A loop tyrosine stood out in this site on the grass protein Os02g0438200, with several aromatic side chains of the starting nanobody gathered around it. Beside that loop lay a largely hydrophobic helical surface edged with charged residues. No experiments stand behind this account: the structures and all verdicts on binding were computed.

Target sequence: MDGESQTSKLSCEHMYSWYFTREELEKFSPSRKDGITEIMESEIRQLYCSFIRDVGIRLKLPQMTIATAIMFCHRFYLYQSLAKNGWQTIATVCIFLASKVEDTPCPLDQVIRVAYGTMYRRDPATARRIHQKTTT

Starting nanobody: QVQLVESGGGLVQAGGSLRLSCAASGFTFGIFDFYWYRQAPGKEREWVAAINFTGTKTEYADSVKGRFTISRDNAKNTVYLQMNSLKPEDTAVYYCYVYRRGSYWGQGTQVTVSA

The two are predicted to dock like this:
């Protein structure tokens, strides 16, 4: 491991394997169809889990809300490709949706601002994509 | 250790071209999106371009759209910025950037565009 928390890695993979049936995990991977290997999928899962925790902590969200956001992201990528749906955008959307579902609401603009501050990323196109994905 | 090393900067006349390179090491290159930023003297560092990890999506700041092209070569662990039709306002230190459980920046490469 290259400096990332082993506890965070184990929790992320445990949630993934614990919450989804073997059938869901084995049936069809849109990411695999786009050439993303199982190893790459696992590494990207660790990345978006770590990101969601970092942003959730900065937004002072409860651990339940953070866990829900991670689950939303896991479920999204069972049916959507990592190659076609950047994980930073999806993770940010999942944080916002989890805050609404868990009745710990956080304004979308604050979620976006904190997410971009965490990544030091200031491109307007990603902000538009996040707004687009959350308004429908 | 995560390491990003930019190269390819220099002095060029307006209307000219340069190609910047960012060599990456110490991590799995092929799963990360990469970004170019630049910082002119006395100004804030600003985003220039982005490329996703498959190389299928690219984004550009309005000020460089149509003139700059970001690309990547996953076999060489390298990201490129082709800069064409350079203008004096493109003068800056150019930085390669990746987010990998934290922010990592290269040391930067100076691009100077003379009138």
């Amino acid at each position: 491991m290259d400096g990332e928390s082993q506890t965070s890695k184990l929790s992320c993979e445990h949630m993934y394997s614990w919450y989804f049936t073997r059938e869901e995990l084995e049936k069809f991977s849109p990411s695999r169809k786009d050439g993303i290997t199982e190893i790459m999928e696992s590494e990207i899962r660790q990345l978006y889990c770590s990101f969601i925790r970092d942003v959730g902590i900065r937004l002072k969200l409860p651990q339940m809300t953070i866990a829900t956001a991670i689950m939303f992201c896991h479920r999204f990528y069972l049916y959507q490709s990592l190659a076609k749906n950047g994980w930073q955008t999806i993770a940010t959307v999942c944080i916002f949706l989890a805050s609404k579902v868990e009745d710990t609401p956080c304004p979308l603009d604050q979620v976006i601002r904190v997410a971009y501050g965490t990544m030091y990323r200031r491109d307007p196109a990603t902000a538009r994509r996040i707004h687009q994905k959350t308004t429908t | 250790q995560v390491q990003l090393v930019e190269s390819g900067g220099g002095l060029v006349q307006a209307g000219g071209s340069l190609r910047l390179s960012c060599a990456a090491s110490g991590f799995t290159f092929g799963i990360f999106d990469f970004y170019w930023y630049r910082q002119a003297p006395g100004k804030e560092r600003e985003w220039v371009a982005a490329i996703n990890f498959t190389g299928t999506k690219t984004e550009y700041a309005d000020s460089v759209k149509g003139r700059f092209t970001i690309s990547r070569d996953n076999a060489k662990n390298t990201v490129y910025l082709q800069m064409n039709s350079l203008k004096p306002e493109d003068t800056a230190v150019y930085y390669c950037y990746v987010y990998r459980r934290g922010s990592y920046w290269g040391q930067g490469t100076q691009v100077t565009v003379s009138a």

That tyrosine was the target's Y120, met by the binder's Y37, Y97 and W105. Numbering is sequential along each chain, with no antibody scheme. Each mutant was made from the baseline, the best design up to that point.

## Mutant 1: position 35

Y35->H changed a CDR1 tyrosine that hydrogen-bonded to and packed against the target's R121. Predicted binding went down sharply. The mutant had no reliable pose, so its contacts were unknown, but histidine may have been too short to meet the arginine as tyrosine did.

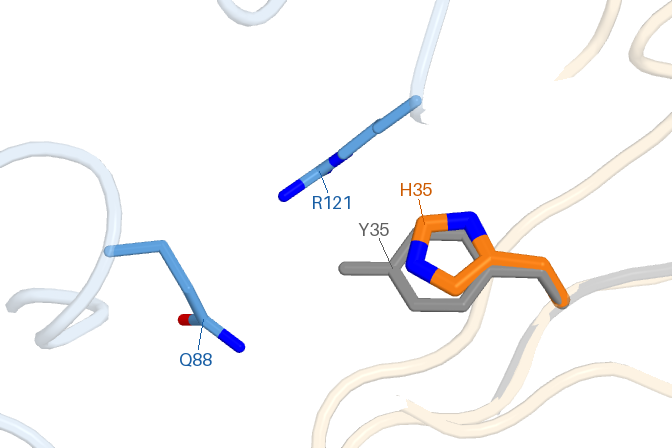
Y35->H overlaid on the baseline pose near Q88 and R121, with the old side chain gray, the new one orange and target residues blue. Here and below, any dashes link polar atoms that lie close in one sampled model; a bond that most other predictions lack is treated as absent in the text.

## Mutant 2: position 53

F53->H altered a CDR2 ring resting on the target's I36, M40, L82 and A83. Seemingly, the mutant's computed affinity was far below the baseline's. No convincing complex emerged, and a polar ring was probably a poor match for this greasy patch.

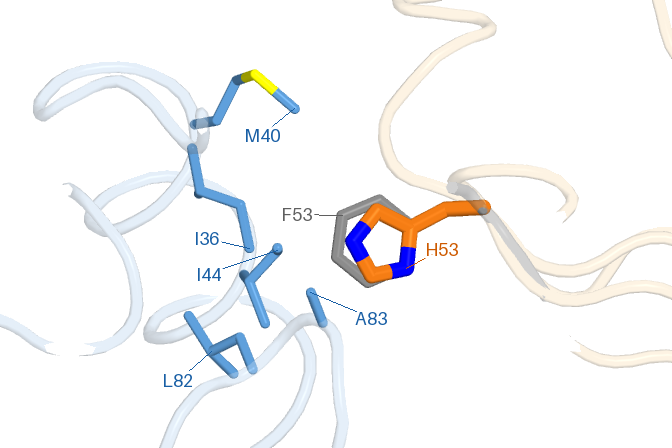
F53->H overlaid on the baseline pose beside target residues I36, M40, I44, L82 and A83.

## Mutant 3: position 100

R100->K replaced a CDR3 arginine that formed a salt bridge with the target's D2. This mutant probably bound better, according to the prediction, and became the baseline. K100 only grazed the target's L47, while the binder's R101 gained packing on S50 and its T28 lost a hydrogen bond to E43. The D2 bridge was apparently dispensable, and CDR3 may have settled more comfortably against the helix without it.

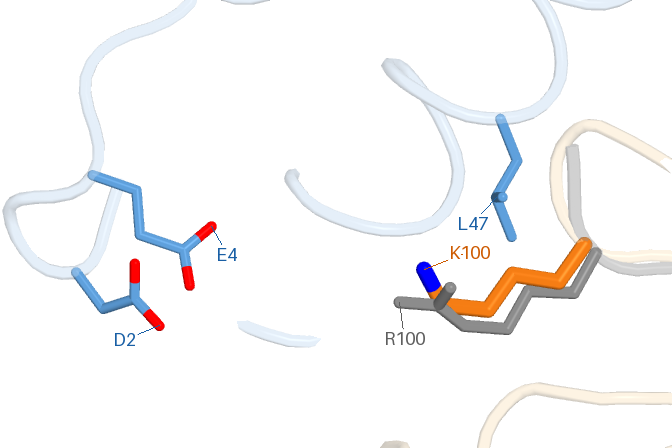
R100->K with target residues D2, E4 and L47.

## Mutant 4: positions 28, 97 and 99

T28->S, Y97->P and Y99->W came together. T28 had brushed the target's E43, Y97 had packed on Y120 and hydrogen-bonded to the M119 backbone, and Y99 had lain against F51, W87, T118 and M119. With these swaps, affinity was predicted to decrease.

S28 bonded to E43, W99 spread onto S50 and Y120, and P97 kept its packing but lost the backbone bond. The binder's Y35 also let go of R121, and its Y37 lost a bond to the Y120 backbone. That disturbed grip on the target loop may have outweighed the gains, though no single swap could be blamed.

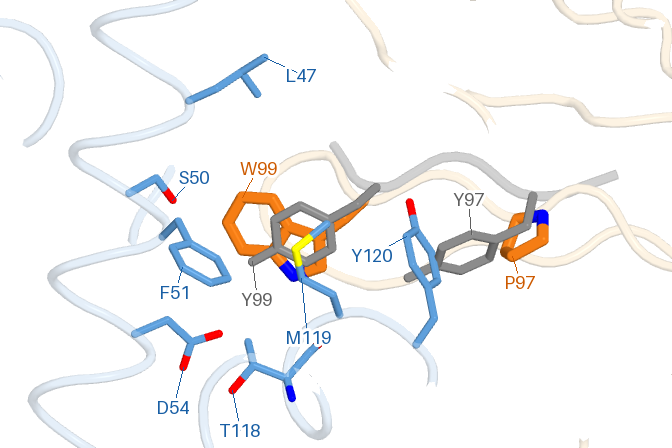
Y99->W and Y97->P among target residues including F51, T118, M119 and Y120.

## Mutant 5: positions 31 and 52

I31->V trimmed a CDR1 residue packed on the target's M40, E43 and I44, and N52->D added a charge at a CDR2 position that skimmed A83. The computed guess was that the pair strengthened binding, and both were carried forward.

The new residues kept the old contacts. Elsewhere, the binder's K57 gained packing on K84 and its R45 left Y120. The aspartate may have suited the nearby target lysine K84, but no salt bridge appeared, and the two swaps were never separated.

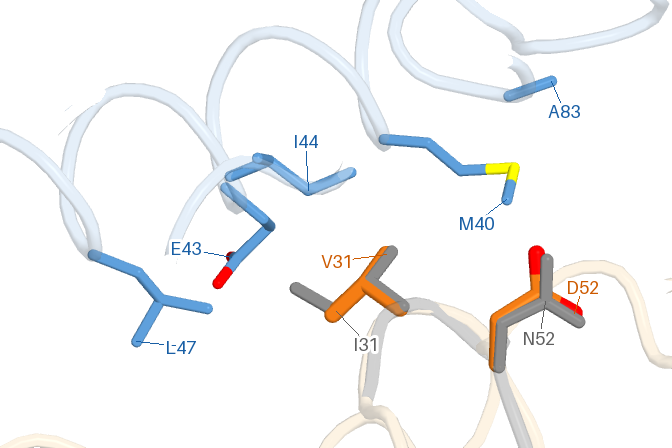
I31->V and N52->D with target residues M40, E43, I44, L47 and A83.

## Mutant 6: position 100

K100->W put a large aromatic group where lysine had only grazed the target's L47. With this swap, modelled affinity fell. W100 packed on L47, but the binder's K57 lost its contact with K84. The extra hydrophobic contact was not enough in this setting, for reasons the contacts left unclear.

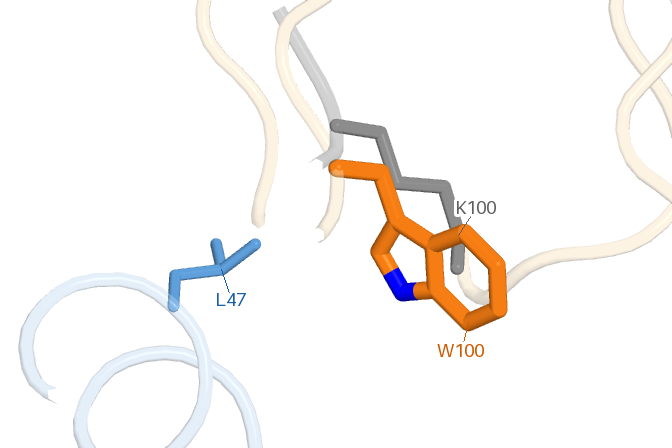
K100->W beside the target's L47.

## Mutant 7: position 99

Y99->W, on its own, enlarged the ring lying against the target's F51, W87, T118 and M119. Predicted binding stayed about where it was, and the baseline was kept. W99 reached L47 and S50 and hydrogen-bonded to the T118 backbone, while the binder's R101 picked up K9. The pocket seemed to accept either aromatic residue.

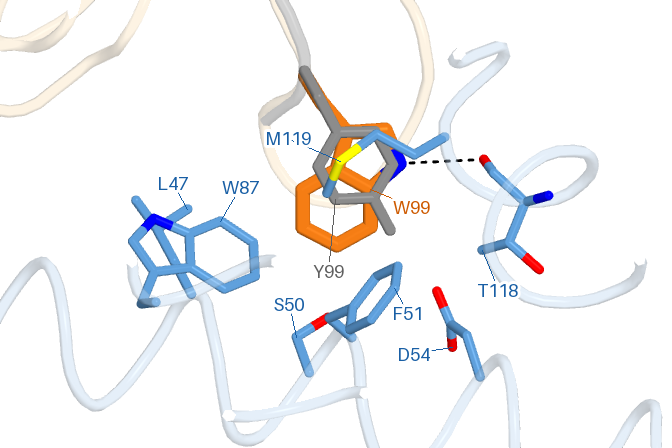
Y99->W among target residues including L47, S50, F51, W87, T118 and M119.

## Mutant 8: positions 31, 53 and 101

V31->I, F53->A and R101->P were combined. V31 had packed on the target's M40, E43 and I44, F53 on I36, M40, I44, L82 and A83, and R101 on S50. The mutant's predicted affinity appeared much lower than the baseline's, and it could not be placed with confidence. Isoleucine had already been accommodated at 31, so the likelier causes were the missing phenyl ring or a proline constraining CDR3.

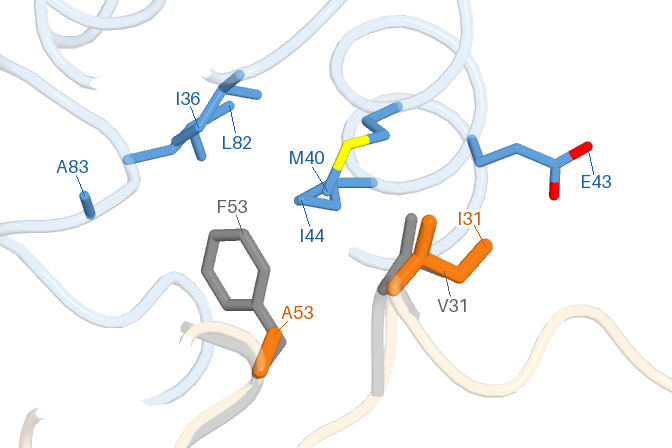
V31->I and F53->A overlaid on the baseline pose near target residues including I36, M40, I44 and L82.

## Mutant 9: position 59

E59->G removed a CDR2 glutamate that formed a salt bridge with the target's R129 but also sat near the like-charged D123. The model suggested that this mutant probably bound far worse, and it gave no dependable pose. The bridge may have been worth more than the repulsion cost, although glycine could also have loosened the binder's strand.

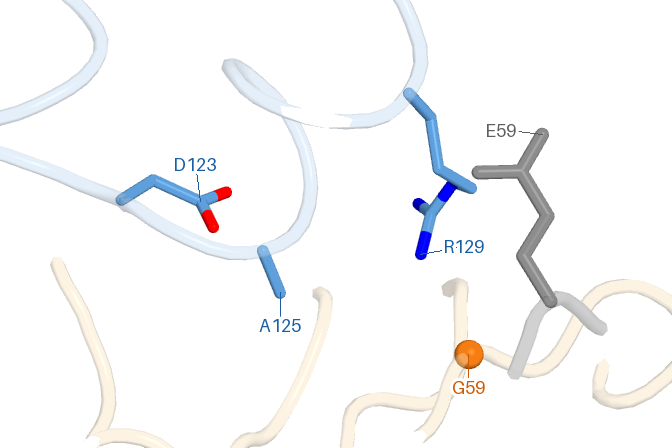
E59->G with target residues D123, A125 and R129.

## Mutant 10: position 103

S103->Y enlarged a CDR3 serine in light contact with the target's T118, M119 and Y120. Affinity was expected to drop steeply as a result.

Y103 packed along T118 to R121 and hydrogen-bonded to the backbone of G117, T118 and R121. However, the binder lost its W47 contact with D123, its K57 contact with K84 and its E59 bridge to R129. The bulky ring may have levered the binder away from these other partners.

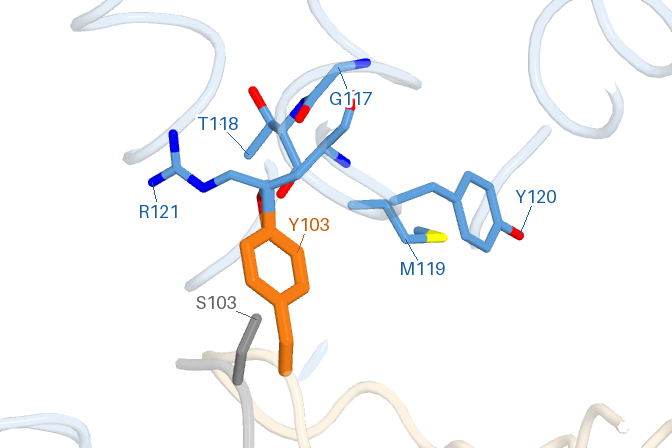
S103->Y against target residues G117 to R121.

## Mutant 11: positions 30, 100 and 103

G30->S, K100->Y and S103->P changed residues at the fringe of the interface, lightly touching the target's M40, L47 and T118 to Y120, respectively. The computed verdict was that they weakened binding greatly.

S30 still brushed M40 and Y100 packed on L47, but P103 had no lasting contact. The binder's K57 and R101 also came off K84 and S50. Losing a glycine or adding a proline could have reshaped the loops, but the cause was not isolated.

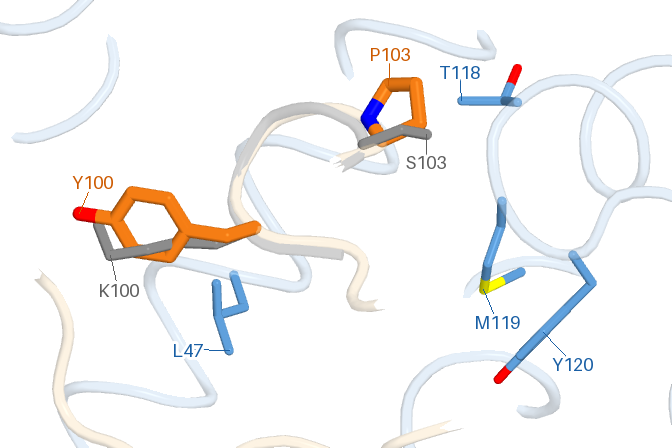
K100->Y and S103->P with target residues L47, T118, M119 and Y120.

## Mutant 12: positions 32, 99 and 100

F32->A, Y99->W and K100->W were made together. F32 had packed on the target's L47, Y99 on F51, W87, T118 and M119, and K100 had just reached L47. With all three, predicted affinity rose, and this mutant became the baseline.

A32 made no persistent contact, and both tryptophans packed on L47. W99 also covered S50, F51, W87 and M119 and bonded to the T118 backbone, while the binder's Y37 gained R122. Neither tryptophan had helped alone, so removing F32 may have made room for them. F32->A was never tried separately, however, and the credit belonged to the set.

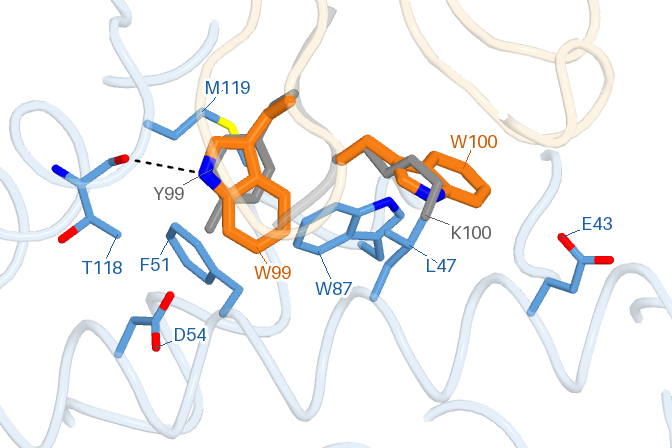
Y99->W and K100->W among target residues including L47, F51, W87, T118 and M119.

## Mutant 13: position 53

F53->H was tried on the new baseline, where the phenyl ring packed on the target's I36, M40, I44 and L82. Computed binding went down. H53 merely skimmed those residues and A83, and the binder's Y37 lost R122. As in mutant 2, the patch seemed to prefer a nonpolar ring.

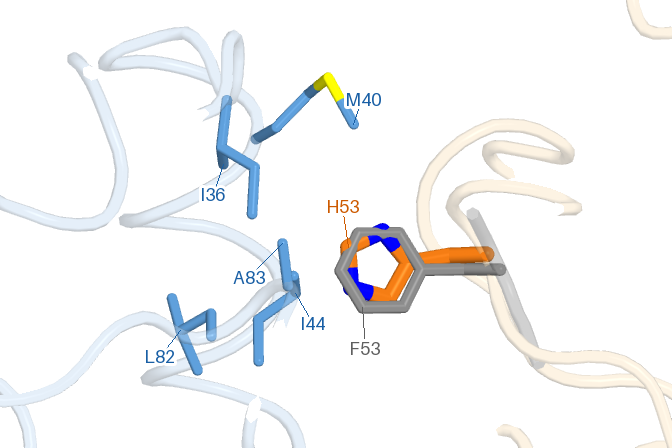
F53->H with target residues I36, M40, I44, L82 and A83.

## Mutant 14: positions 53 and 97

F53->L and Y97->L put leucines in place of the rings on the target's I36 patch and Y120, respectively. Modelled affinity was seemingly lower than the baseline's. L97 still packed on Y120, but L53 made only glancing contacts, and the binder's Y37 lost R122. This suggested that position 53 needed size and shape as well as hydrophobicity, though the swap at 97 may have contributed.

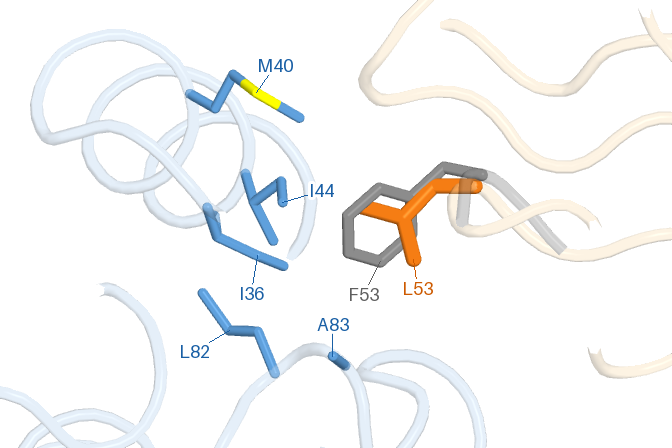
F53->L with target residues I36, M40, I44, L82 and A83.

## Mutant 15: positions 31, 59 and 101

V31->L, E59->M and R101->Q came as a group. V31 had packed on the target's M40, E43 and I44, E59 had paired with R129, and R101 had brushed Q46, L47 and S50. The prediction was that this mutant probably bound far worse, and no trustworthy pose was found. Methionine could not form the R129 bridge, which echoed mutant 9, but the other swaps could not be excluded.

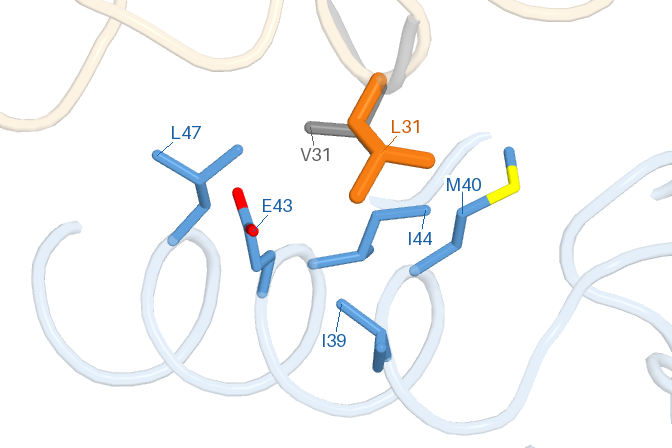
V31->L overlaid on the baseline pose near target residues I39, M40, E43, I44 and L47.

## Mutant 16: position 30

G30->D added a charged side chain to a CDR1 glycine in faint contact with the target's M40. Affinity was predicted to decrease severely, and the binding mode was uncertain. So slight a contact did not explain this. The loop may have needed glycine's backbone freedom, which would also fit mutant 11.

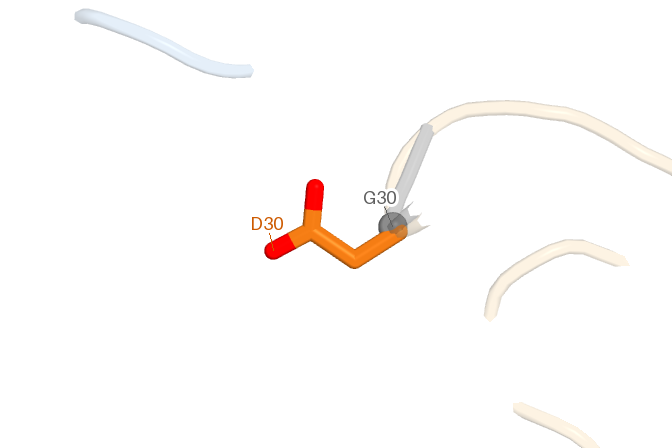
G30->D overlaid on the baseline pose, with no target residue close enough to be drawn.

## Mutant 17: positions 57 and 99

K57->F replaced a CDR2 lysine that grazed the target's A83 and K84. Alongside it, W99->A removed the ring that packed on L47, S50, F51, W87 and M119 and bonded to the T118 backbone. The model's guess was that the pair weakened binding greatly, leaving no credible pose. Emptying the pocket at 99 was the likelier cause, though it was not tested alone.

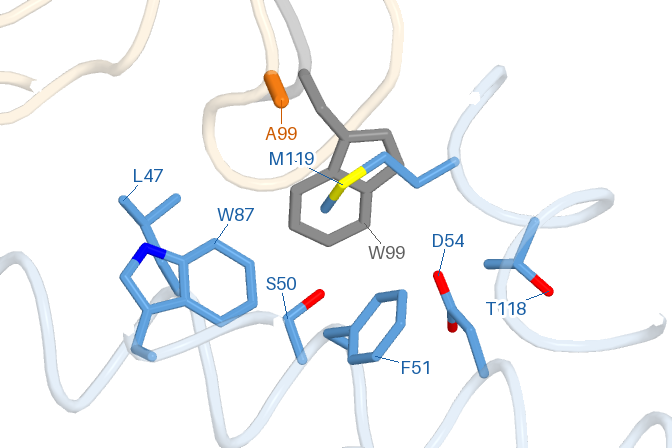
W99->A overlaid on the baseline pose among target residues including L47, F51, W87, T118 and M119.

## Mutant 18: positions 35 and 97

Y35->F removed the hydroxyl from the tyrosine that bonded to and packed on the target's R121, and Y97->N replaced a ring resting on Y120. With these swaps, predicted affinity fell. F35 kept the packing without the hydrogen bond, N97 only brushed M119, and the binder's Y37 lost R122. Either swap could have loosened the hold on the target loop.

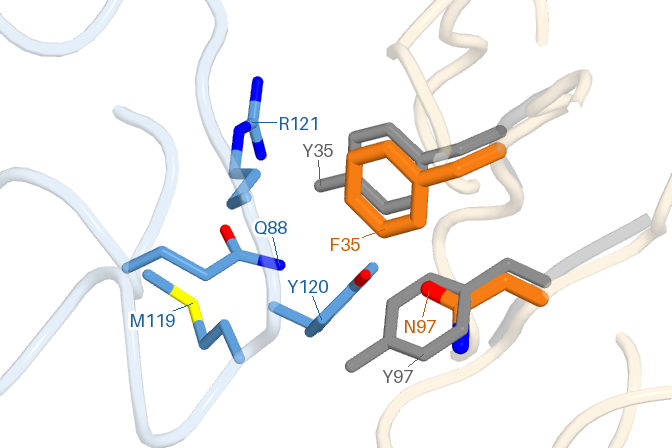
Y97->N and Y35->F with target residues Q88, M119, Y120 and R121.

## The design and the site

The best design overall was mutant 12, predicted to bind far better than the start and modelled with a confident interface. It differed from the start by I31->V, F32->A, N52->D, Y99->W and R100->W.

Final nanobody: QVQLVESGGGLVQAGGSLRLSCAASGFTFGVADFYWYRQAPGKEREWVAAIDFTGTKTEYADSVKGRFTISRDNAKNTVYLQMNSLKPEDTAVYYCYVWWRGSYWGQGTQVTVSA

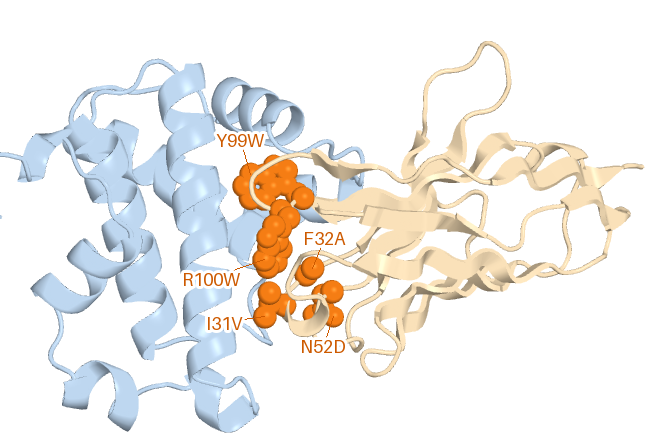
The whole final complex, with the target pale blue, the binder pale orange and side chains that differ from the start as orange spheres.

The predictions favored aromatic side chains on the target's hydrophobic surfaces. They preferred phenylalanine at binder position 53, against I36, M40, I44 and L82, and tyrosine or tryptophan at 99, against F51, W87 and M119. Tryptophan at 100, on L47, was favored only in company with A32 and W99. Valine at 31 covered M40, E43 and I44.

Along the target loop, the models favored keeping the binder's Y35 on R121, Y97 on Y120 and the acidic E59 opposite R129. The binder's Y37, W47 and W105 also held this loop, and its D33 bonded to Q88, but none of these was varied.

The predictions argued against polar or smaller residues at 53, histidine at 35, loss of the acid at 59, aspartate at 30 and a bulky ring at 103. Less certainly, they discouraged emptying position 99 or adding prolines to CDR3. New contacts tended to be favored only when the binder kept its hold on both the helical surface and the loop.